Interviewer: The target is a DUF4440 domain-containing protein from Delftia: MVNNMAMAQLPDLDMHGGDDHLLQHLQALEVRLHDPQVRSDAGQLQALLHEGFLEFGRSGGVHDKADTVGSLGAAVQPQPPLQLVADGFALARLGPDSALLTYRSASVAEDGTAGRHTLRSSVWLRTALGWQMRFHQGTPTAPFDLAASMP

The starting minibinder is: QSFAARFGMTREELARFFRLRRLLQNGGDLSPEEEAFLRRMYRRLRRRLFPNAGYSPFDPEEMERIFDIVNEMRLDDMF

Predicted starting complex, target first:
Amino acid sequence: MVNNMAMAQLPDLDMHGGDDHLLQHLQALEVRLHDPQVRSDAGQLQALLHEGFLEFGRSGGVHDKADTVGSLGAAVQPQPPLQLVADGFALARLGPDSALLTYRSASVAEDGTAGRHTLRSSVWLRTALGWQMRFHQGTPTAPFDLAASMP
Amino acid sequence: QSFAARFGMTREELARFFRLRRLLQNGGDLSPEEEAFLRRMYRRLRRRLFPNAGYSPFDPEEMERIFDIVNEMRLDDMF
């Protein structure tokens, strides 16, 4: 029984077909949303977020699209800035127009200290406007090593 | 259910809160009305974040720590 859960979490390079292009595309869109300049740009957020966007944040906060567009960019950036670093991206197609993207992230200070280790999942939907994020959840987790390179 | 409602604030109040903090960070001065607004937000946030803390006199250092907590939660909560 436990092995079925472990096998579902292992990289399965061909379980969902040859979706390397979709993985690379959605990973790039996800990483764009990590950029403070994108987060403060209402037009880019409106383009990348589905009208039904919903997020369960690390603190247990619930955010919808209006919350995100209206307030995320107004928050004051820390000084010195923290960089969100993400790796371990994996894709699972849920249907012809839907995909689950999973990955992990941490915030890294200028001195290399890492914190806010998070497991993340996003549901992306293909719409007439392109792929848009429909759902995101961040779950705090124990520290992990980000030193490994992840192509 | 919004992030603002978690702190007993409207979306407009939360936006104003962040705007005034940014003004202070950039070296600006607040009007007396703006200072009063931030003190009201401090009292609401203190009650929400530390419900078991009793009354205490106004402490500007505590206010800044509380405001930093809210700011960090906002930045941390998003993708």

All structures and outcomes here are computed predictions, with no experimental confirmation.

Give me a call on the binder change Glu72Arg: keep, cut, or indifferent?

Designer: Indifferent; predicted binding is about flat. Binder Glu72, in helix 4, forms a salt bridge with target Arg116, while arginine finds no steady partner, so that bridge seems dispensable. The starting design remains the template, the best design so far on which each candidate is built.

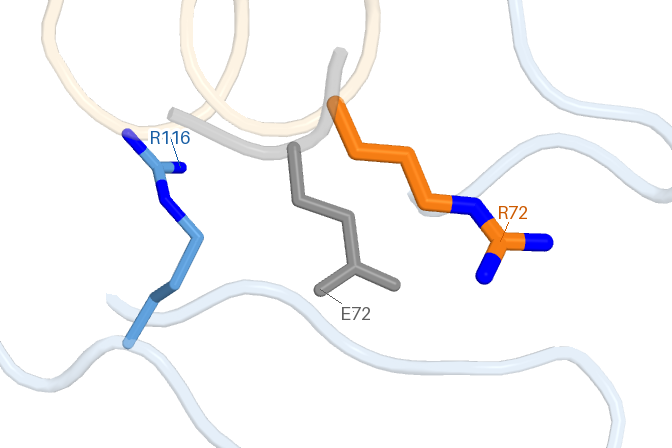
Glu72Arg beside target Arg116, with the old side chain gray, the new one orange and target residues blue. In every panel, a dashed line is a polar contact in that particular model; the discussion ignores those that don't recur across predictions.

Interviewer: How do you classify the effect of Arg74Leu?

Designer: Predicted binding is greatly increased. In helix 4, arginine lies against target His63, Ser71 and Leu72 and hydrogen-bonds to that serine. Leucine keeps only the packing with target Ser71 and Leu72, while binder Asp76 and Asp77 gain backbone hydrogen bonds with target Arg58. A compact nonpolar side chain may let the helix end settle better. This becomes the template.

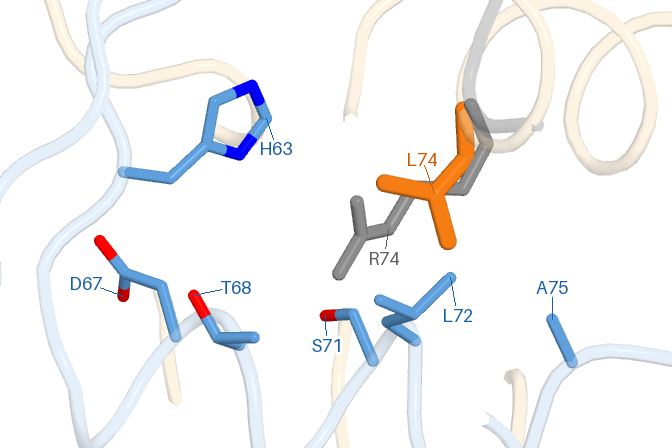
Arg74Leu among target His63, Ser71 and Leu72.

Interviewer: Does the Phe18Asn candidate lose or gain predicted affinity?

Designer: It loses predicted affinity. The helix 2 phenylalanine covers target Ser71, Ala74 and Ala75, whereas asparagine reaches only Ala74. A small polar group is probably a poor cover for those alanine methyl groups.

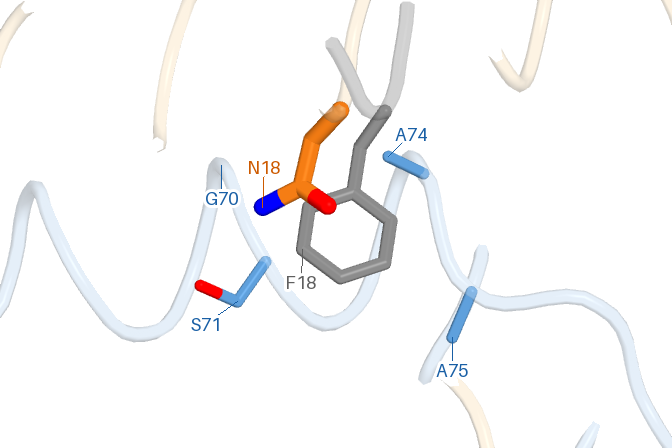
Phe18Asn facing target Ser71, Ala74 and Ala75.

Interviewer: If we make Asp77Trp and Phe79Trp, do we lose modelled affinity?

Designer: Yes, modelled affinity falls sharply, and the binder docks differently. Binder Asp77, ending helix 4, hydrogen-bonds to target Arg58, Ser59 and His63; tryptophan merely rests on His63. At the binder's tip, the other tryptophan trades target Phe53, Thr68 and Leu72 for packing with Arg39, Arg120 and Met133. Either ring could be too bulky.

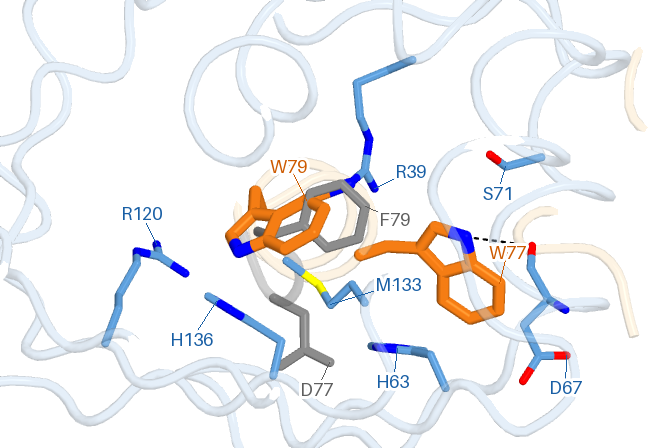
Phe79Trp and Asp77Trp with target Arg39, His63, Arg120 and His136.

Interviewer: If Asn52Glu and Leu75Ala were the only differences from the template, would predicted binding remain the same?

Designer: No, it is expected to decrease. Binder loop position 52 has no steady contact either way. In helix 4, alanine loses leucine's packing against target Gln77, and its backbone hydrogen bond moves from target Arg116 to Arg39. The shorter side chain is the likelier cause, though it isn't isolated.

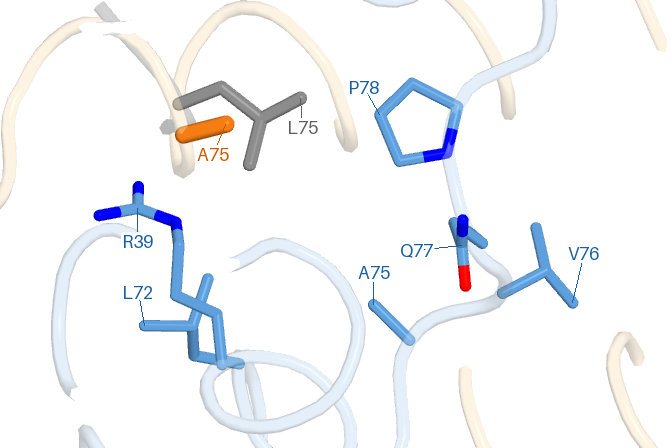
Leu75Ala near target Arg39, Ala75 and Gln77.

Interviewer: Rate Arg11Gln, Ala15Val, Glu72Gln and Phe79Leu together.

Designer: Beneficial, the prediction says, and all four enter the template. In binder helix 2, Gln11 gives up salt bridges with target Asp64 and Asp67 but hydrogen-bonds to target Ser71. Valine only grazes the area around target Gly70, where alanine sat. Binder position 72 has no steady partner before or after. Binder Leu79 keeps its backbone bonds to target Arg39 and Glu55 but loses target Leu33, Thr68 and Leu72. No single change can take the credit.

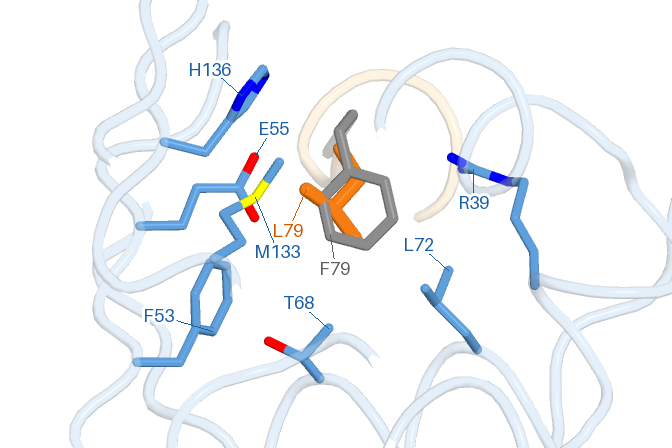
Phe79Leu among target Phe53, Glu55, Leu72 and His136.

Interviewer: Keep, cut, or indifferent on Phe18Val with Leu79Lys?

Designer: Cut; predicted binding worsens greatly. In the template, binder Phe18 covers target Ala74 and Ala75, and binder Leu79 nestles against target Phe53 and His136. The candidate can't be placed reliably, so its contacts are unknown. Shrinking one hydrophobic group and charging another could both hurt.

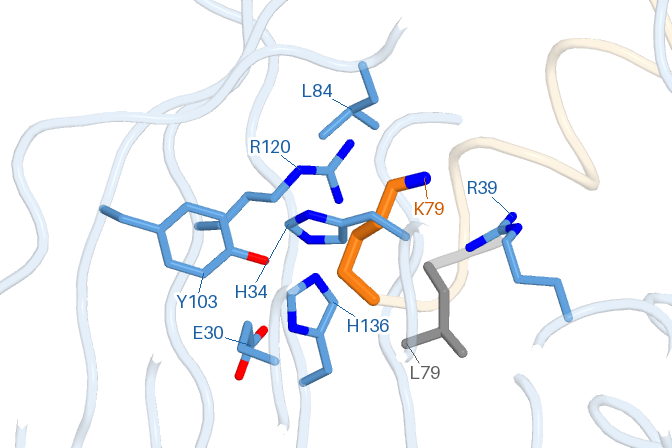
Leu79Lys with target Glu30, Arg39, Arg120 and His136.

Interviewer: Classify Phe3Tyr, Arg22Tyr, Phe67Leu and Leu79Ile as a set.

Designer: Computed binding is strongly decreased. Binder position 22, in helix 2, loses its hydrogen bond to the backbone of target Ala74, and position 67, in helix 4, lets go of target Val76. Binder Tyr3 adds contact with target Gly61, while isoleucine shifts from target Phe53 toward Leu33, His34 and Met133. The losses may outweigh the additions.

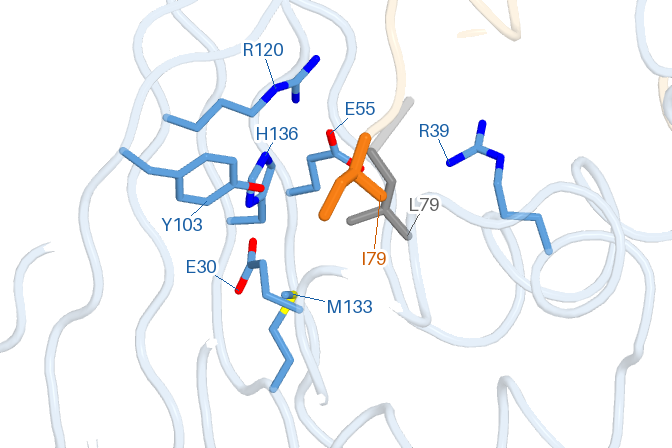
Leu79Ile near target Arg39, Glu55, Met133 and His136.

Interviewer: Is a candidate with Arg6Glu, Arg22Asp, Leu75Glu and Leu79Ile expected to lose or gain affinity?

Designer: It loses a great deal of predicted affinity. Binder Arg6, in helix 1, and Arg22 hydrogen-bond to target Ser59 and Ala74 respectively. Their acidic replacements make no lasting contact, plausibly because carboxylates cannot donate hydrogen bonds to backbone carbonyls. Binder Glu75 swaps its packing for a salt bridge with target Arg39, and isoleucine again leaves target Phe53. The blame can't be divided.

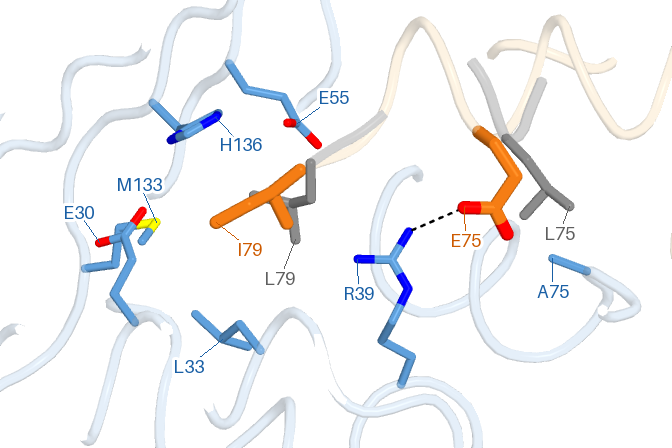
Leu79Ile and Leu75Glu with target Leu33, Arg39, Ala75 and His136.

Interviewer: If we make Val15Ile and Leu79Phe, does predicted affinity drop?

Designer: No, predicted affinity rises, and both join the template. Isoleucine sits against target Gly70 and Ser71, which valine only brushes. The restored phenylalanine regains target Leu33, Thr68 and Leu72 while holding Phe53, Glu55 and His136. Both seem to fill space better, though their shares are unknown.

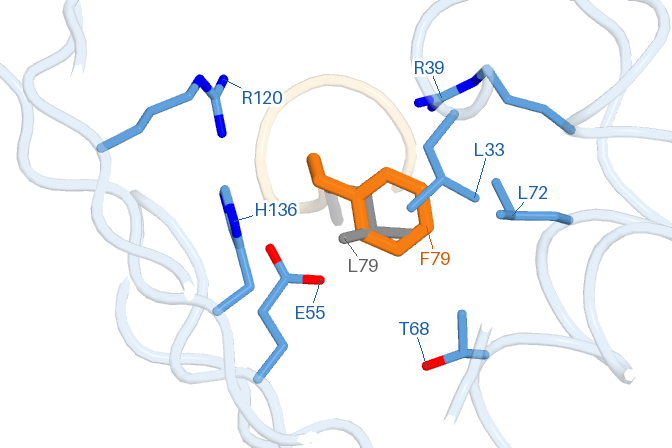
Leu79Phe among target Leu33, Thr68, Leu72 and His136.

Interviewer: With Leu74Thr as the only difference, would modelled binding stay the same?

Designer: No, it is predicted to decrease. Leucine rests against target Ser71, and threonine hardly reaches it. Binder Asp76 also loses its backbone bond to target Arg58. Threonine is shorter, more polar and less suited to a helix, any of which might matter.

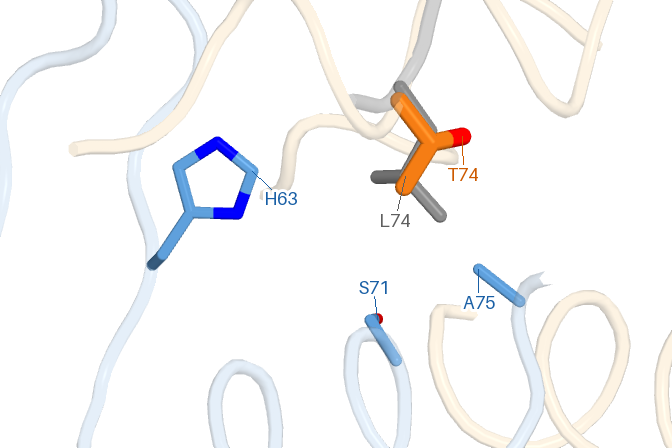
Leu74Thr beside target His63, Ser71 and Ala75.

Interviewer: Rate Ile15Phe, Arg21Lys, Leu74Phe and Leu75Ala.

Designer: Very harmful to predicted binding. Binder Phe15 leaves target Gly70 and Ser71 for Asp67, and binder Gln11 loses its contacts, perhaps displaced by the ring. Lysine drops a faint touch on target Val76. Binder Phe74 adds target His63 and Leu72, but the new alanine gives up target Ala75 and Gln77. Several of these could contribute.

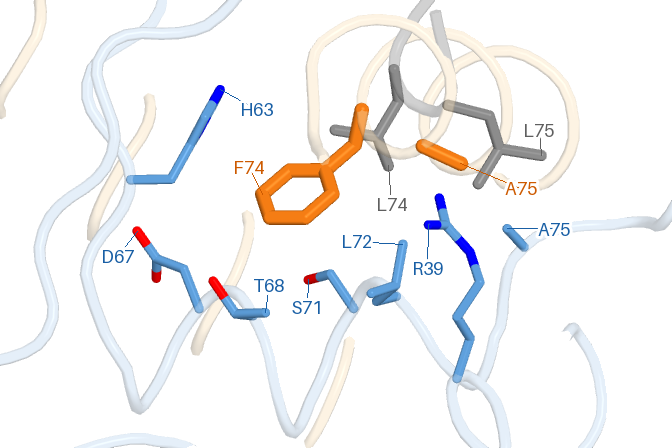
Leu75Ala and Leu74Phe with target Arg39, His63, Ser71 and Leu72.

Interviewer: What is your call on Asn71Leu, Leu74Ile, Leu75Phe and Met78Tyr?

Designer: Cut; computed binding is far worse. In binder helix 4, Leu71 cannot make asparagine's hydrogen bond to the backbone of target Val76, Ile74 only skims target Ser71, and Phe75 moves to target Pro78. In the binder's tail, Tyr78 keeps methionine's packing and adds hydrogen bonds to target His63, Asp67 and Ser71. Those bonds apparently don't offset the disturbance along the helix.

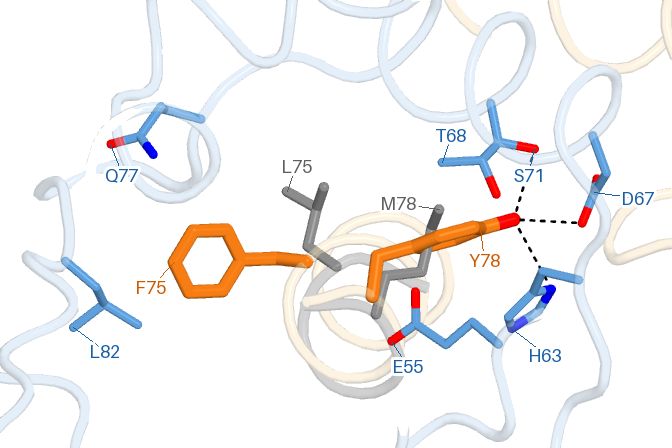
Met78Tyr and Leu75Phe near target His63, Asp67, Ser71 and Gln77.

Interviewer: With Ile15Leu and Asp76Trp, is predicted binding increased, decreased or unchanged?

Designer: Greatly decreased, in the prediction. Leucine retains isoleucine's contacts with target Gly70 and Ser71. In helix 4, tryptophan preserves the backbone bonds to target Arg58 and Arg116 but loses aspartate's salt bridge with Arg116. A bulky ring may suit those arginines poorly, although the leucine can't be cleared.

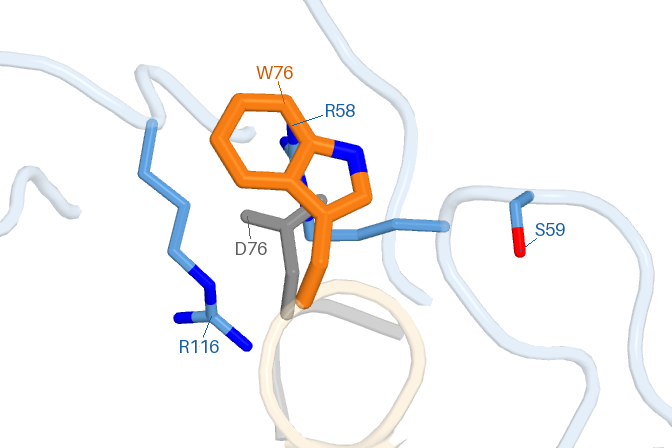
Asp76Trp beside target Arg58, Ser59 and Arg116.

Interviewer: Do Phe18Gly, Leu75Ala, Asp76Leu and Phe79Leu bring a loss or a gain?

Designer: A large loss of expected affinity, with no trustworthy bound arrangement to inspect. The changes shrink side chains that cover target Ala74, Ala75 and the pocket around Phe53, and remove the charge facing target Arg116. Glycine may also loosen helix 2. Binder Leu79 appears in an earlier template, so it is unlikely to explain this alone.

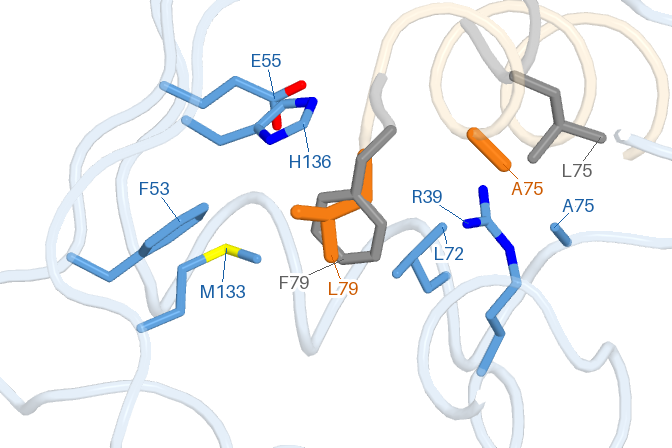
Phe79Leu and Leu75Ala with target Phe53, Leu72, Ala75 and His136.

Interviewer: Would computed binding hold steady with just Leu74Phe and Asp76Gly?

Designer: No, computed binding falls steeply. Phenylalanine spreads from target Ser71 onto His63, Leu72 and Ala75, while binder Met78 loses target Ser71 and Leu72, which suggests crowding. Glycine loses aspartate's salt bridge and backbone bonds with the target arginines, and may fray the helix. Either could be responsible.

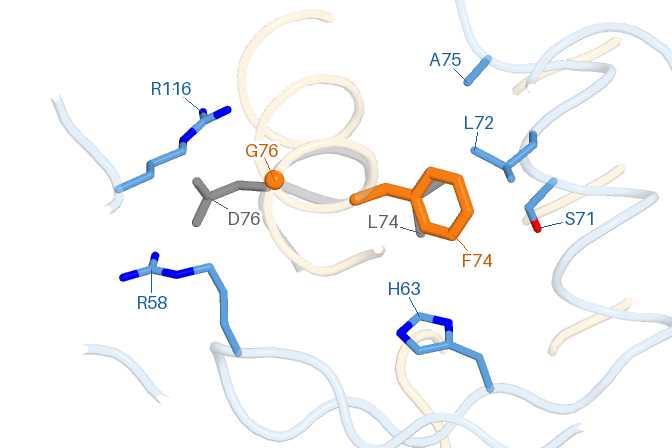
Leu74Phe and Asp76Gly among target Arg58, Ser71, Leu72 and Arg116.

Interviewer: Rate Phe3Met.

Designer: Most likely harmful, going by the prediction. Both side chains reach from helix 1 to target His63, so that contact alone doesn't explain it. A flat ring may seat the binder better, since with methionine binder Ile15 loses target Ser71, and binder Arg22 loses contacts with target Gly73 and Ala74.

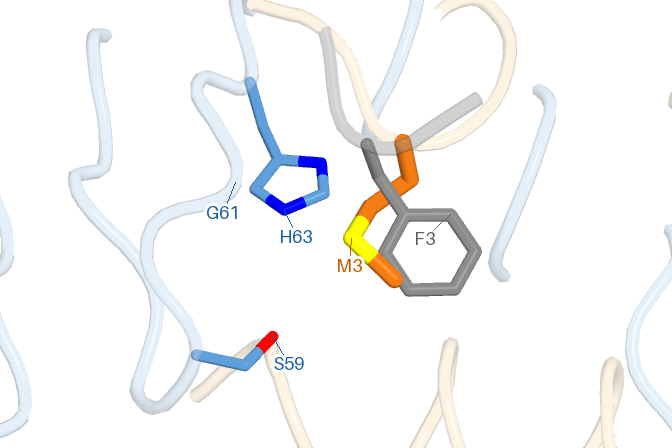
Phe3Met near target Ser59, Gly61 and His63.

Interviewer: Keep, cut, or indifferent on Asp76Gln with Phe79Met?

Designer: Indifferent; predicted binding is about level, so the template stays. Glutamine loses the salt bridge but still leans on target Arg116. Methionine holds target Leu33 and His136, trading the ring's other packing for target His34 and Met133. Both positions keep their backbone hydrogen bonds. The charge seems nonessential, unless the two changes offset each other.

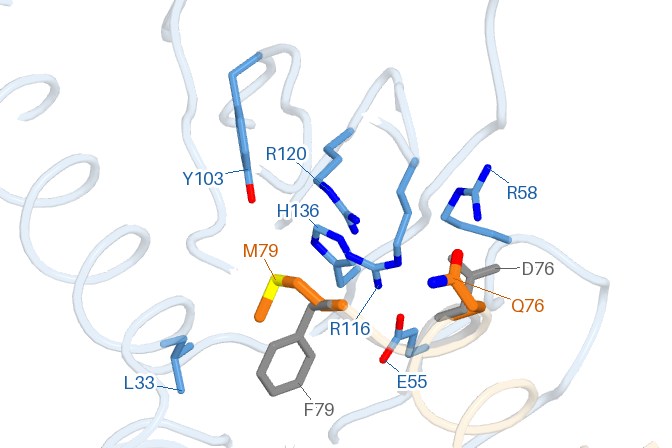
Phe79Met and Asp76Gln with target Leu33, Arg58, Arg116 and His136.

Interviewer: Which design comes out best overall?

Designer: The one carrying Arg11Gln, Ala15Ile, Glu72Gln and Arg74Leu, predicted to bind far better than the start: QSFAARFGMTQEELIRFFRLRRLLQNGGDLSPEEEAFLRRMYRRLRRRLFPNAGYSPFDPEEMERIFDIVNQMLLDDMF

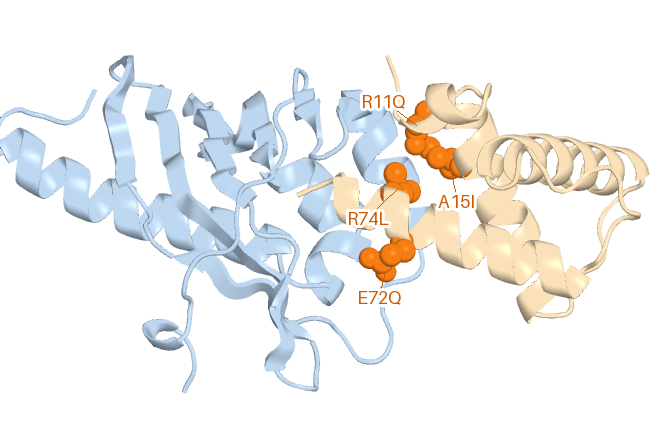
The final complex, with the target pale blue, the binder pale orange and side chains that differ from the start as orange spheres.

Interviewer: What does this target want from a binder?

Designer: The predictions favor an interface centered on the end of helix 4 and the tail. Leucine at binder position 74 is the clearest preference, beating both arginine and threonine. Binder Asp77 supplies hydrogen bonds around target Ser59, binder Leu75 and Met78 add nonpolar packing, and binder Phe79 fills a largely hydrophobic pocket. Leucine or methionine at that tip is tolerated in some combinations. Binder position 76 appears to suit aspartate or glutamine, facing the target arginines.

Elsewhere on the binder, the predictions favor aromatic rings at 3 and 18. With less direct support, they favor isoleucine at 15 and hydrogen-bond donors at 6, 11, 22 and 71.

They disfavor candidates with bulky rings at 74, 76 or 77, alanine at 75, glycine at 76, acids at 6 and 22, or lysine, isoleucine or tryptophan at 79, though each of those comes only alongside other changes. Overall, snug nonpolar packing and backbone hydrogen bonds seem to count for more than salt bridges.